# Reading a nanobody interface on an Actinomycetes cupin domain protein

The starting design is a 126-residue nanobody (VHH) that sits across the C-terminal stretch of a cupin domain protein from Actinomycetes. All structures and changes in binding here are predictions, and none has been measured.

Target: MASVTPDGITRTELQRHLSPASGWELVQTLVQIPRGLESGRHSHPGVEVGYIIQGDVMMEFDDRAPQRLRSGDPFFIPLGAIHNARNIGKVETKMLSTYLIEEGEPLVIPHQ

Starting nanobody: EVQLVESGGGVVQPGGSLRLSCAASGFISSRKWMYWYRQAAGIERELIASISRGGITVYVDSVKGRFTISRDNSENTMYLQMNSLRAEDTGLYYCAKYDRSLASPNSDGGLEGYVWGQGTLVTVSS

The two are predicted to dock like this:
Amino acid sequence: MASVTPDGITRTELQRHLSPASGWELVQTLVQIPRGLESGRHSHPGVEVGYIIQGDVMMEFDDRAPQRLRSGDPFFIPLGAIHNARNIGKVETKMLSTYLIEEGEPLVIPHQ
Amino acid sequence: EVQLVESGGGVVQPGGSLRLSCAASGFISSRKWMYWYRQAAGIERELIASISRGGITVYVDSVKGRFTISRDNSENTMYLQMNSLRAEDTGLYYCAKYDRSLASPNSDGGLEGYVWGQGTLVTVSS
């Protein structure tokens, strides 16, 4: 269960479960960002916690300072925060992303 | 089936105000996230504001402080109050909601699965 954005990044759904909190669901994905590419500015209808499996990533935010992340680093995306994950390394970025989102809403809300 | 109808667009001078409405019909539309997009000539649609079922609002920087999104779940209606309008706010304004049943399983996370109104035109000019 993988999706590929127009810019060539991949989000592979690893698991999806109803949350104990009514109206919310847990979604876990493997996110792969090829060298020189980025996720694009987006937000989620919920929160994201993540872990960099591989790569060198600049996590850019509209409303706060960017965060440089490397293999082994965790990250957190607050509800509604517009962000962009940019691969600044020499290898494909792989990150494990876990979302708590409102049930039935899109995983990604793109912004321009 | 959900249908969305925007209204409230018009011609205003810079600094003016407009209030857009989006009437939604259908079973679940008032209980989901709803969105306002706008499209200027020659540009792709851009999300400008969104509101969760519980009333949490998200704005892009270009409209923050000037636009206010709100909803009335009892009337299945969403509003966009636009104050301090500028020439760059000119465009066709769409309301939208997401329906996962309309998206393919291989959706790329773009705008597939969104239900759109026909839009209401806002023109800001002197």

Numbering is sequential along each chain, with no antibody scheme. In CDR1, K32 forms a salt bridge with target E105, W33 lies against target P45, L79, E102 and E105, and Y35 meets target I109. In CDR2, R53 pairs with target E102, while I56 and V58 rest on target L79 and G80. CDR3 sets Y98 against target E105 and P106 and extends R100 to target E25.

Each mutant is built on and compared with the reference, meaning the best design so far.

## CDR3 and the edge of CDR1

For E112D, predicted affinity is level with the starting design. The edit shortens an acidic CDR3 side chain by one methylene. Neither version makes steady contact with the target, so there is probably little to gain or lose. A tie leaves the reference unchanged.

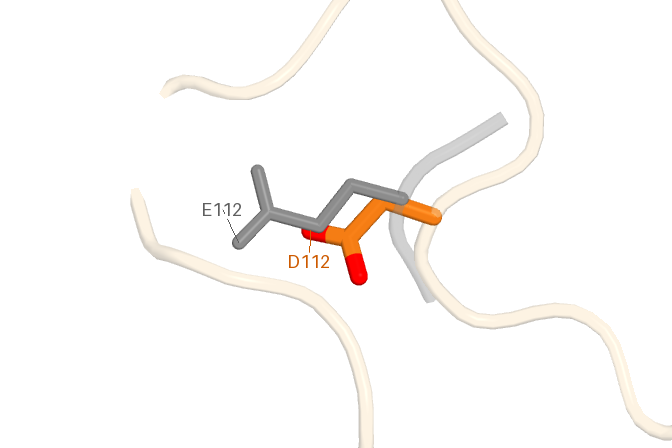
E112D, with no target residue near enough to draw; close-ups show the old side chain in gray, the new in orange and target residues in blue. In every panel, a dashed line is a polar contact in that particular model; the description keeps to bonds found in a majority of the models.

Set the K32T mutant against the reference, and they are predicted to bind about the same. The CDR1 lysine lies along target E105 and pairs with its charge, whereas threonine offers it only a hydrogen bond. Binder R53 picks up a salt bridge to E105, which may compensate.

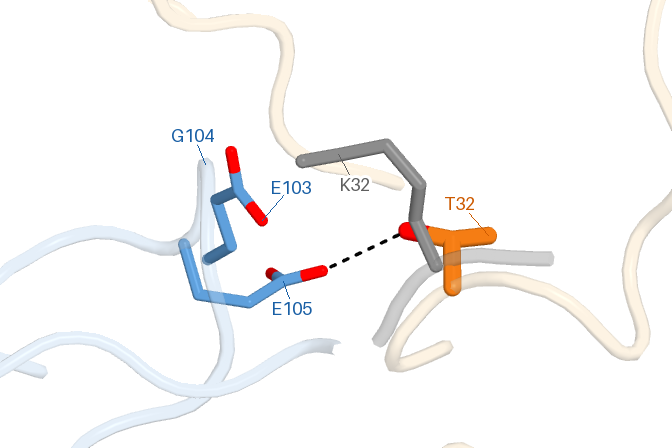
K32T beside target E103, G104 and E105.

The R100N+N106T form is expected to grip less tightly and is set aside. In the reference, R100 pairs with target E25, rests on G104 and hydrogen bonds to the E105 backbone, while binder N106 only grazes target A2 and S3. The mutant cannot be placed reliably, so contacts cannot say which CDR3 edit does the harm.

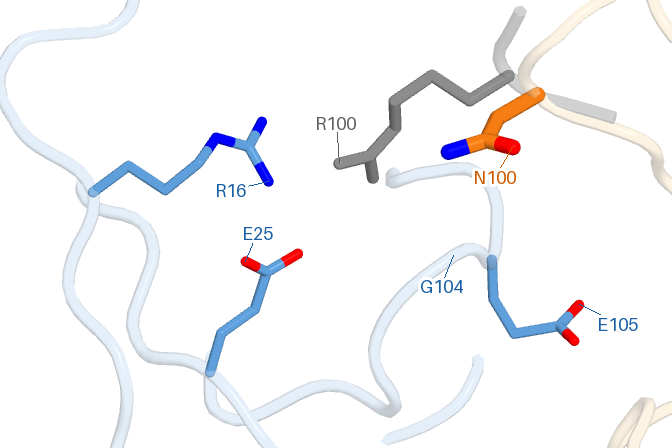
R100N with target R16, E25, G104 and E105.

## CDR3 along the target's terminal segments

D108Q+G109L gives about the same predicted affinity. At binder position 108, the faint contact shifts from target residues 3 to 6 over to R16, L107 and V108. Leucine adds a hydrophobic side chain where glycine had none, meeting target V4, T5, R11 and V108. That extra packing brings no net benefit, perhaps because the loop pays for losing a flexible glycine.

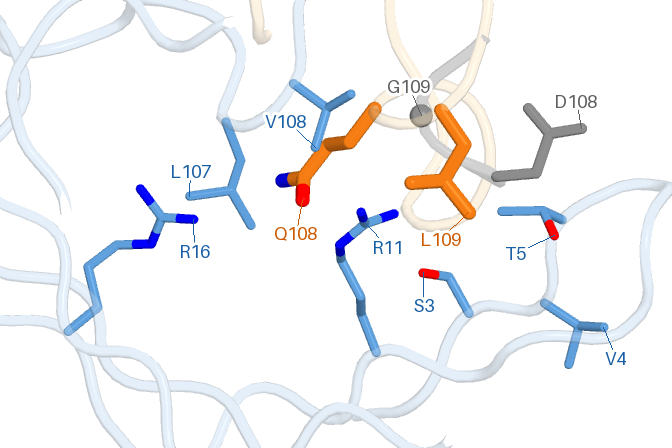
D108Q+G109L among target S3, V4, T5, R11, R16, L107 and V108.

Compared with the reference, D108Y+G110T is predicted to bind tighter, and both edits carry forward. The old aspartate and glycine hardly reach the target. Y108 lies against target R11 and L107 and hydrogen bonds to E13, a mixed surface that plausibly suits a ring with a polar tip. T110 settles on target P6, and binder N106 on target S3, although binder R100 loses its hold on target G104 and the E105 backbone. This comparison cannot divide the credit between the edits.

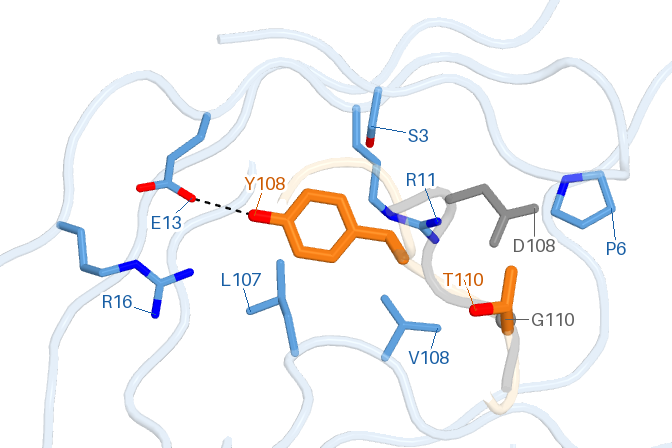
D108Y+G110T with target P6, R11, E13, L107 and their neighbors.

The N106S form is modelled to hold about as tightly as this new reference. Asparagine rests on target S3, while the shorter serine only skims S3 and V4. That CDR3 contact therefore seems to contribute little.

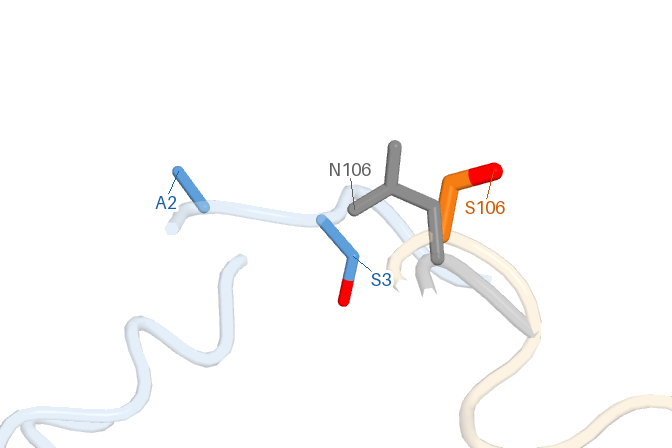
N106S next to target A2 and S3.

With R100H, predicted affinity stays about level. Histidine gives up the salt bridge to target E25 and just brushes G104. The arginine also sits near the positive charge of target R16, so removing it may shed a repulsion along with an attraction.

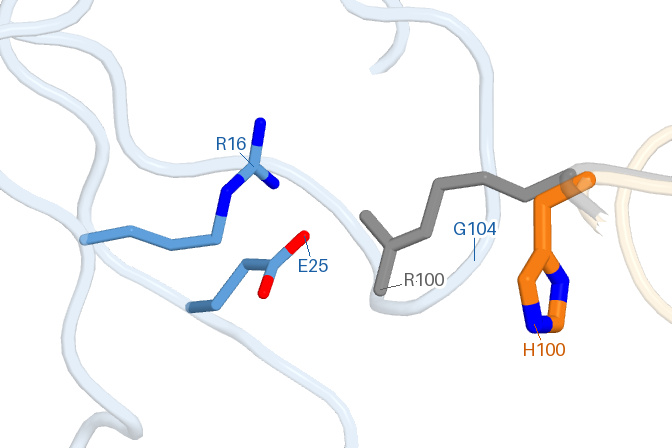
R100H with target R16, E25 and G104.

So, Y108P+L111I versus the reference: the mutant is predicted to bind far more weakly. Proline cannot reproduce tyrosine's packing on target R11 and L107 or its hydrogen bond to E13, and it restricts the backbone. L111 only grazes target P110, but isoleucine branches closer to the main chain. Either edit could distort CDR3, though without a dependable model of this complex that is inference.

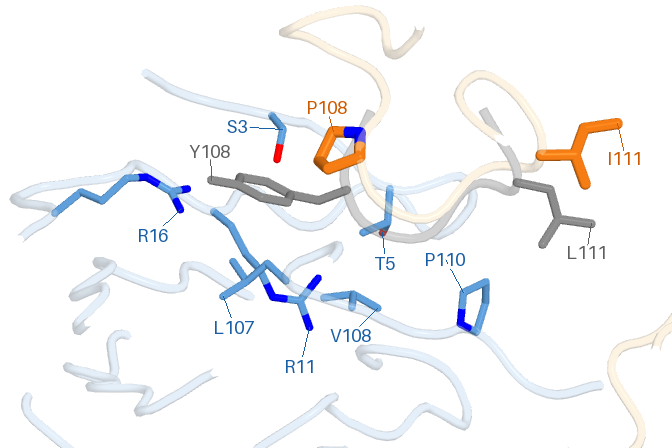
Y108P+L111I near target R11, L107, V108 and P110.

The Y108G+T110G form has a weaker predicted grip. The glycines give up the contacts with target R11, E13, L107 and P6, leaving only glancing ones, and binder N106 slips off target S3. Lost packing and a floppier loop are both plausible causes. The reference keeps Y108 and T110.

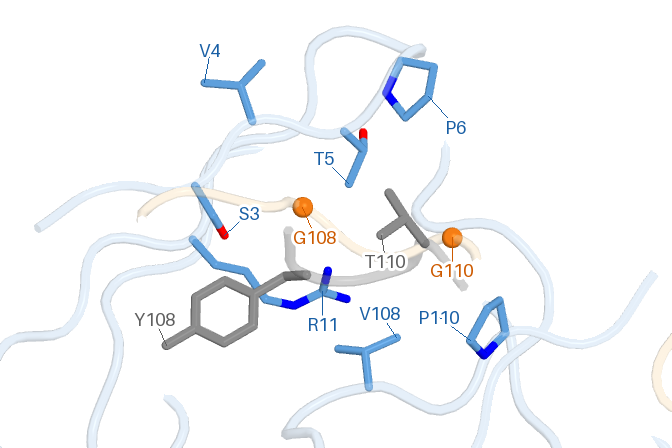
Y108G+T110G with target S3, V4, T5, P6, R11 and P110.

R100A+Y108D comes out about even in predicted affinity. Alanine loses both the pairing with target E25 and the closeness to R16. Aspartate leaves the tyrosine's site to rest on target S3 and hydrogen bond with it. So tyrosine appears replaceable in this setting, where T110 remains and position 108 finds another partner.

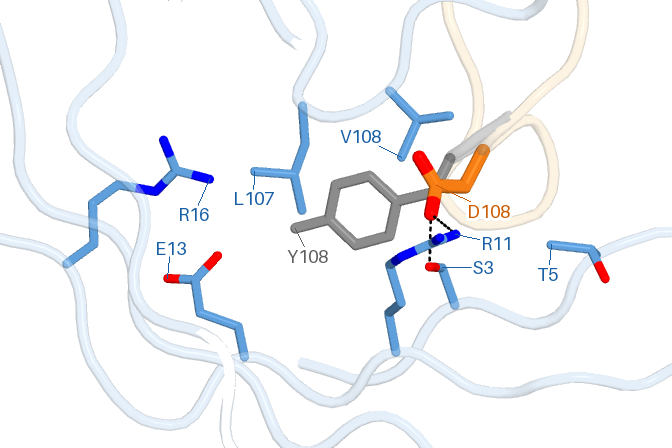
Y108D among target S3, R11, E13, R16 and L107.

## The surface around target E102 to I109

Next to the reference, the W33F+S52R mutant is expected to bind about equally. Phenylalanine keeps the CDR1 contacts with target P45, E102 and E105, including the backbone hydrogen bond to E105. It loses target L79 and, lacking the indole NH, the hydrogen bond to E102. In CDR2, position 52 trades a light touch on target E102 for one on P45 and I109, while binder I56 and V58 lose their packing. A smaller aromatic seems adequate at 33, at least alongside R52.

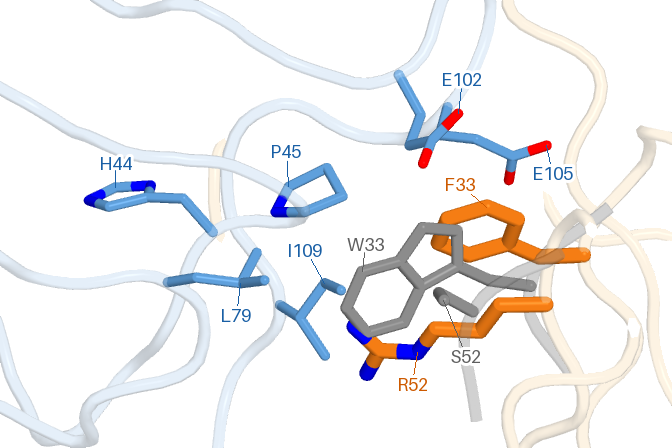
W33F+S52R with target H44, P45, L79, E102, E105 and I109.

The Y98L+N106G form is predicted to grip far less tightly, and no trustworthy bound arrangement emerges. In the reference, the Y98 ring lies on target E105 and P106, and binder N106 touches target S3. Aromatic faces pack well against proline, which leucine may not match. The tolerance of N106S points suspicion at Y98L, but glycine could also loosen CDR3.

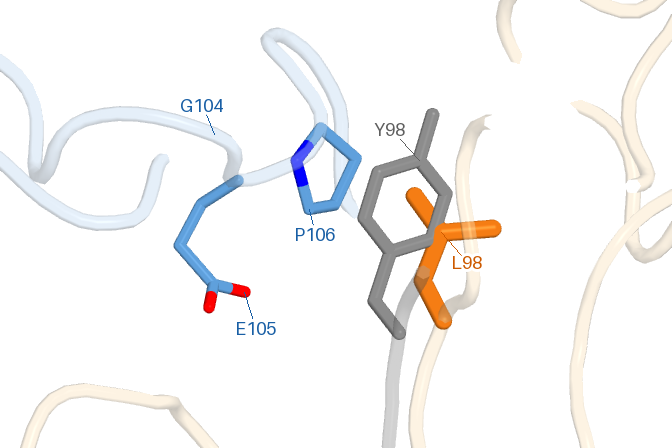
Y98L beside target G104, E105 and P106.

Y35F brings a gain in predicted affinity and joins the reference. This single CDR1 edit removes only a hydroxyl, and both rings rest on target I109. A likely reading is that this nonpolar spot prefers a ring with no polar group to bury. Elsewhere, binder R53 gains a hydrogen bond to the target E103 backbone and binder N106 reaches target M1, so a small resettling may contribute.

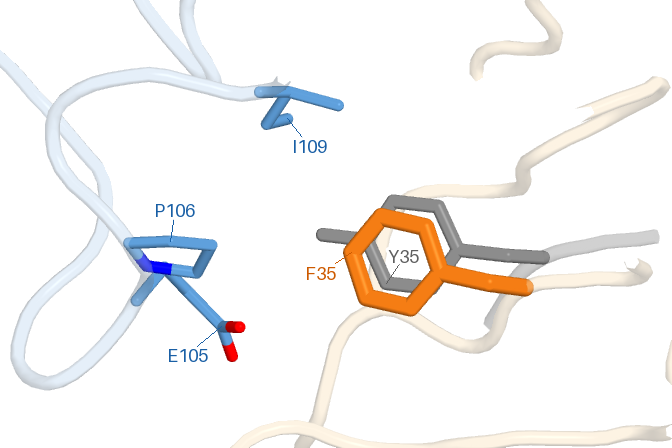
Y35F with target E105, P106 and I109.

Against that reference, Y98D+Y108W is computed to bind far more weakly. Aspartate replaces the ring on target E105 and P106 with a negative charge, which E105 would probably repel. Tryptophan adds bulk near target R11, L107 and V108 and lacks tyrosine's hydroxyl for bonding to E13. The mutant has no reliable placement, and the two effects cannot be separated.

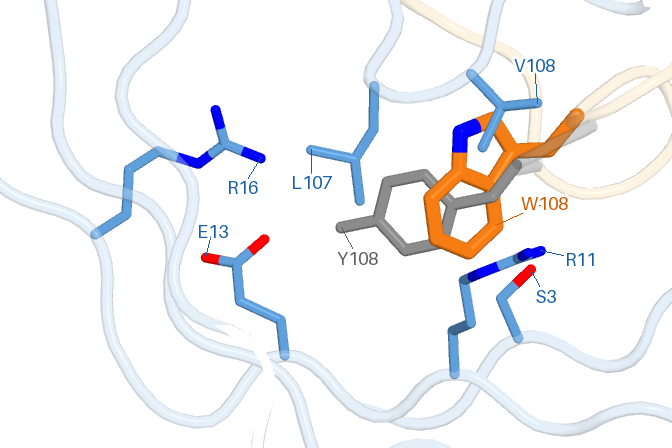
Y108W among target R11, E13, R16, L107 and V108.

The W33N+R100Q form is expected to hold the target far less tightly, and its position on the target is uncertain. In the reference, W33 spans target P45, L79, E102, E105 and I109, a surface that a small polar asparagine could hardly cover. Glutamine removes the charge that pairs with target E25. Since histidine and alanine are tolerated at binder position 100, the missing ring is the likelier cause.

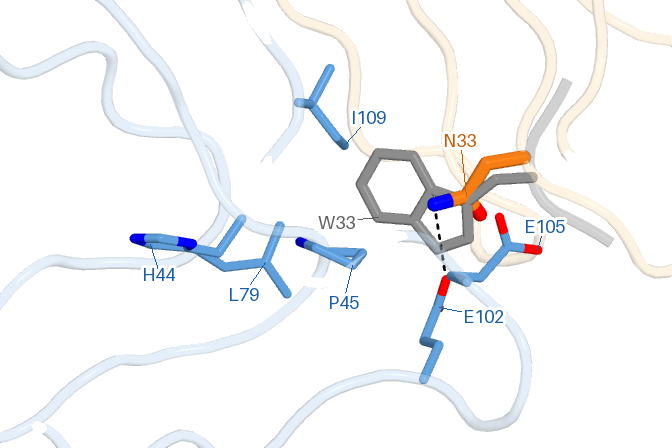
W33N with target H44, P45, L79, E102, E105 and I109.

## The flanks of the interface

For R31Y+L111I, predicted affinity drops steeply. R31 in CDR1 only grazes target E105 and tyrosine finds no steady partner, while binder position 111 skims target P110 either way. These contacts do not explain the loss. Nearby, however, binder K32 loses its bonds to target E105 and the G104 backbone, and binder W33 leaves target I109. That suggests an indirect disturbance of CDR1, from either edit.

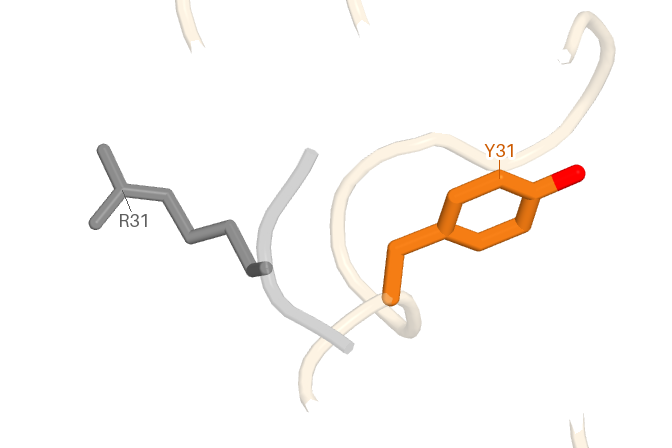
R31Y, with no target residue close enough to be shown.

So, R31H+Y108E versus the reference: they are predicted to bind about alike. Histidine makes no steady contact, suggesting that arginine's light touch on target E105 is dispensable. Glutamate gives up target R11 and E13 but stays on L107 and V108 and hydrogen bonds to their backbone. Binder R100 regains its bond to the target E105 backbone, which may help offset contacts lost by binder E46, R53 and N106.

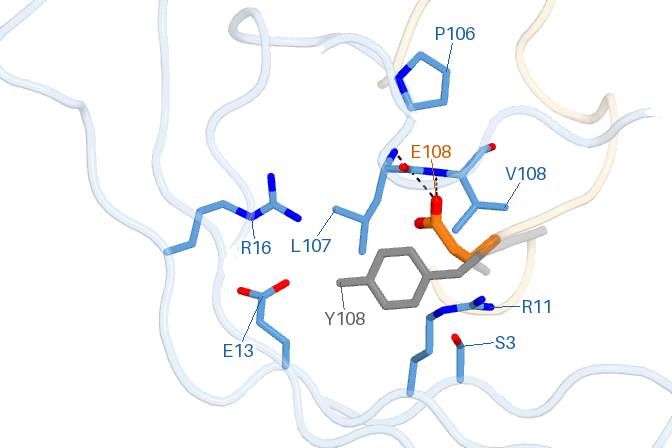
Y108E with target R11, E13, R16, L107 and V108.

The Y98R+N106Y form has a far weaker predicted grip. A flexible, charged arginine replaces the ring on target E105 and P106, and a bulky tyrosine replaces the asparagine against target M1 and S3. The complex cannot be modelled with confidence, so crowding at 106 is as much a conjecture as lost packing at 98. Offering target E105 an opposite charge evidently does not suffice in this pair.

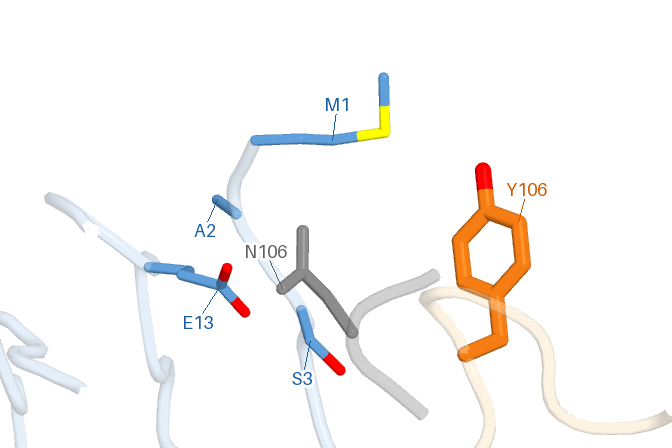
N106Y, with the mutant overlaid on the reference's pose, near target M1, A2, S3 and E13.

K32R+V58F raises predicted affinity and becomes the reference. In CDR1, arginine keeps lysine's salt bridge to target E105 and hydrogen bond to the G104 backbone, though not its packing on E105. In CDR2, phenylalanine covers target L79 as well as G80, while binder I56 lets go of L79. Binder R53 loses its salt bridge to target E102, and binder D61 is no longer close to the like charge of target D62. Broader hydrophobic cover and less repulsion could both help, but neither edit is tested alone.

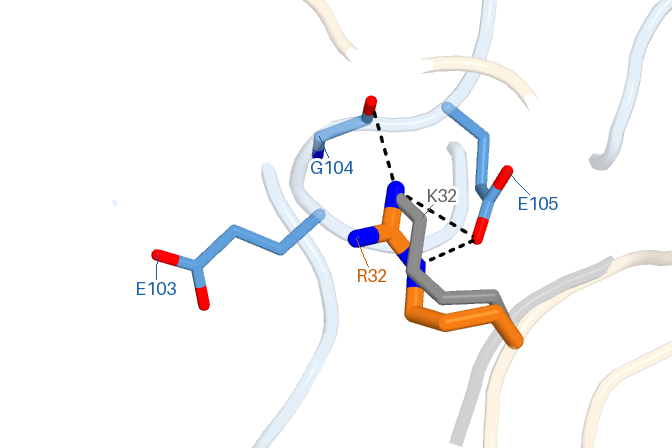
K32R beside target E103, G104 and E105.

## The interface as a whole

The best design of the series carries K32R+Y35F+V58F+D108Y+G110T. It is predicted to bind far better than the start, with moderate confidence in the modelled interface.

Final nanobody: EVQLVESGGGVVQPGGSLRLSCAASGFISSRRWMFWYRQAAGIERELIASISRGGITFYVDSVKGRFTISRDNSENTMYLQMNSLRAEDTGLYYCAKYDRSLASPNSYGTLEGYVWGQGTLVTVSS

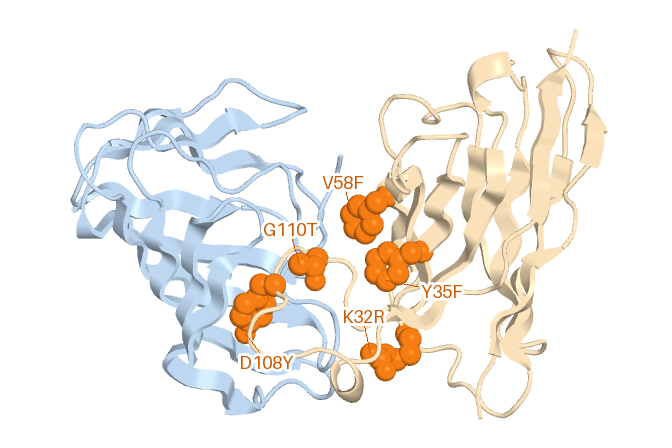
The final complex, with the target in pale blue, the binder in pale orange and side chains that differ from the start as orange spheres.

The predictions favor a binder that lays aromatic rings along target E102 to I109. That means tryptophan or possibly phenylalanine at binder position 33, phenylalanine over tyrosine at 35, and tyrosine at 98 against target P106. Y35F is the only gain traced to a single edit. Every mutant replacing Y98 fares far worse, though each carries a second edit.

Around this core, the predictions favor R32 facing target E105 together with F58 over target L79 and G80. In CDR3 they favor Y108 together with T110 on target P6, although acidic residues with other contacts can hold level at 108. Binder positions 100, 106 and 112 accept some substitutions without predicted gain.

They argue against a small polar residue at 33, a nonaromatic one at 98, proline at 108, glycines at both 108 and 110, and the pairs R100N+N106T and R31Y+L111I. All of those warnings come from double mutants, so they apply most firmly to the combinations tried.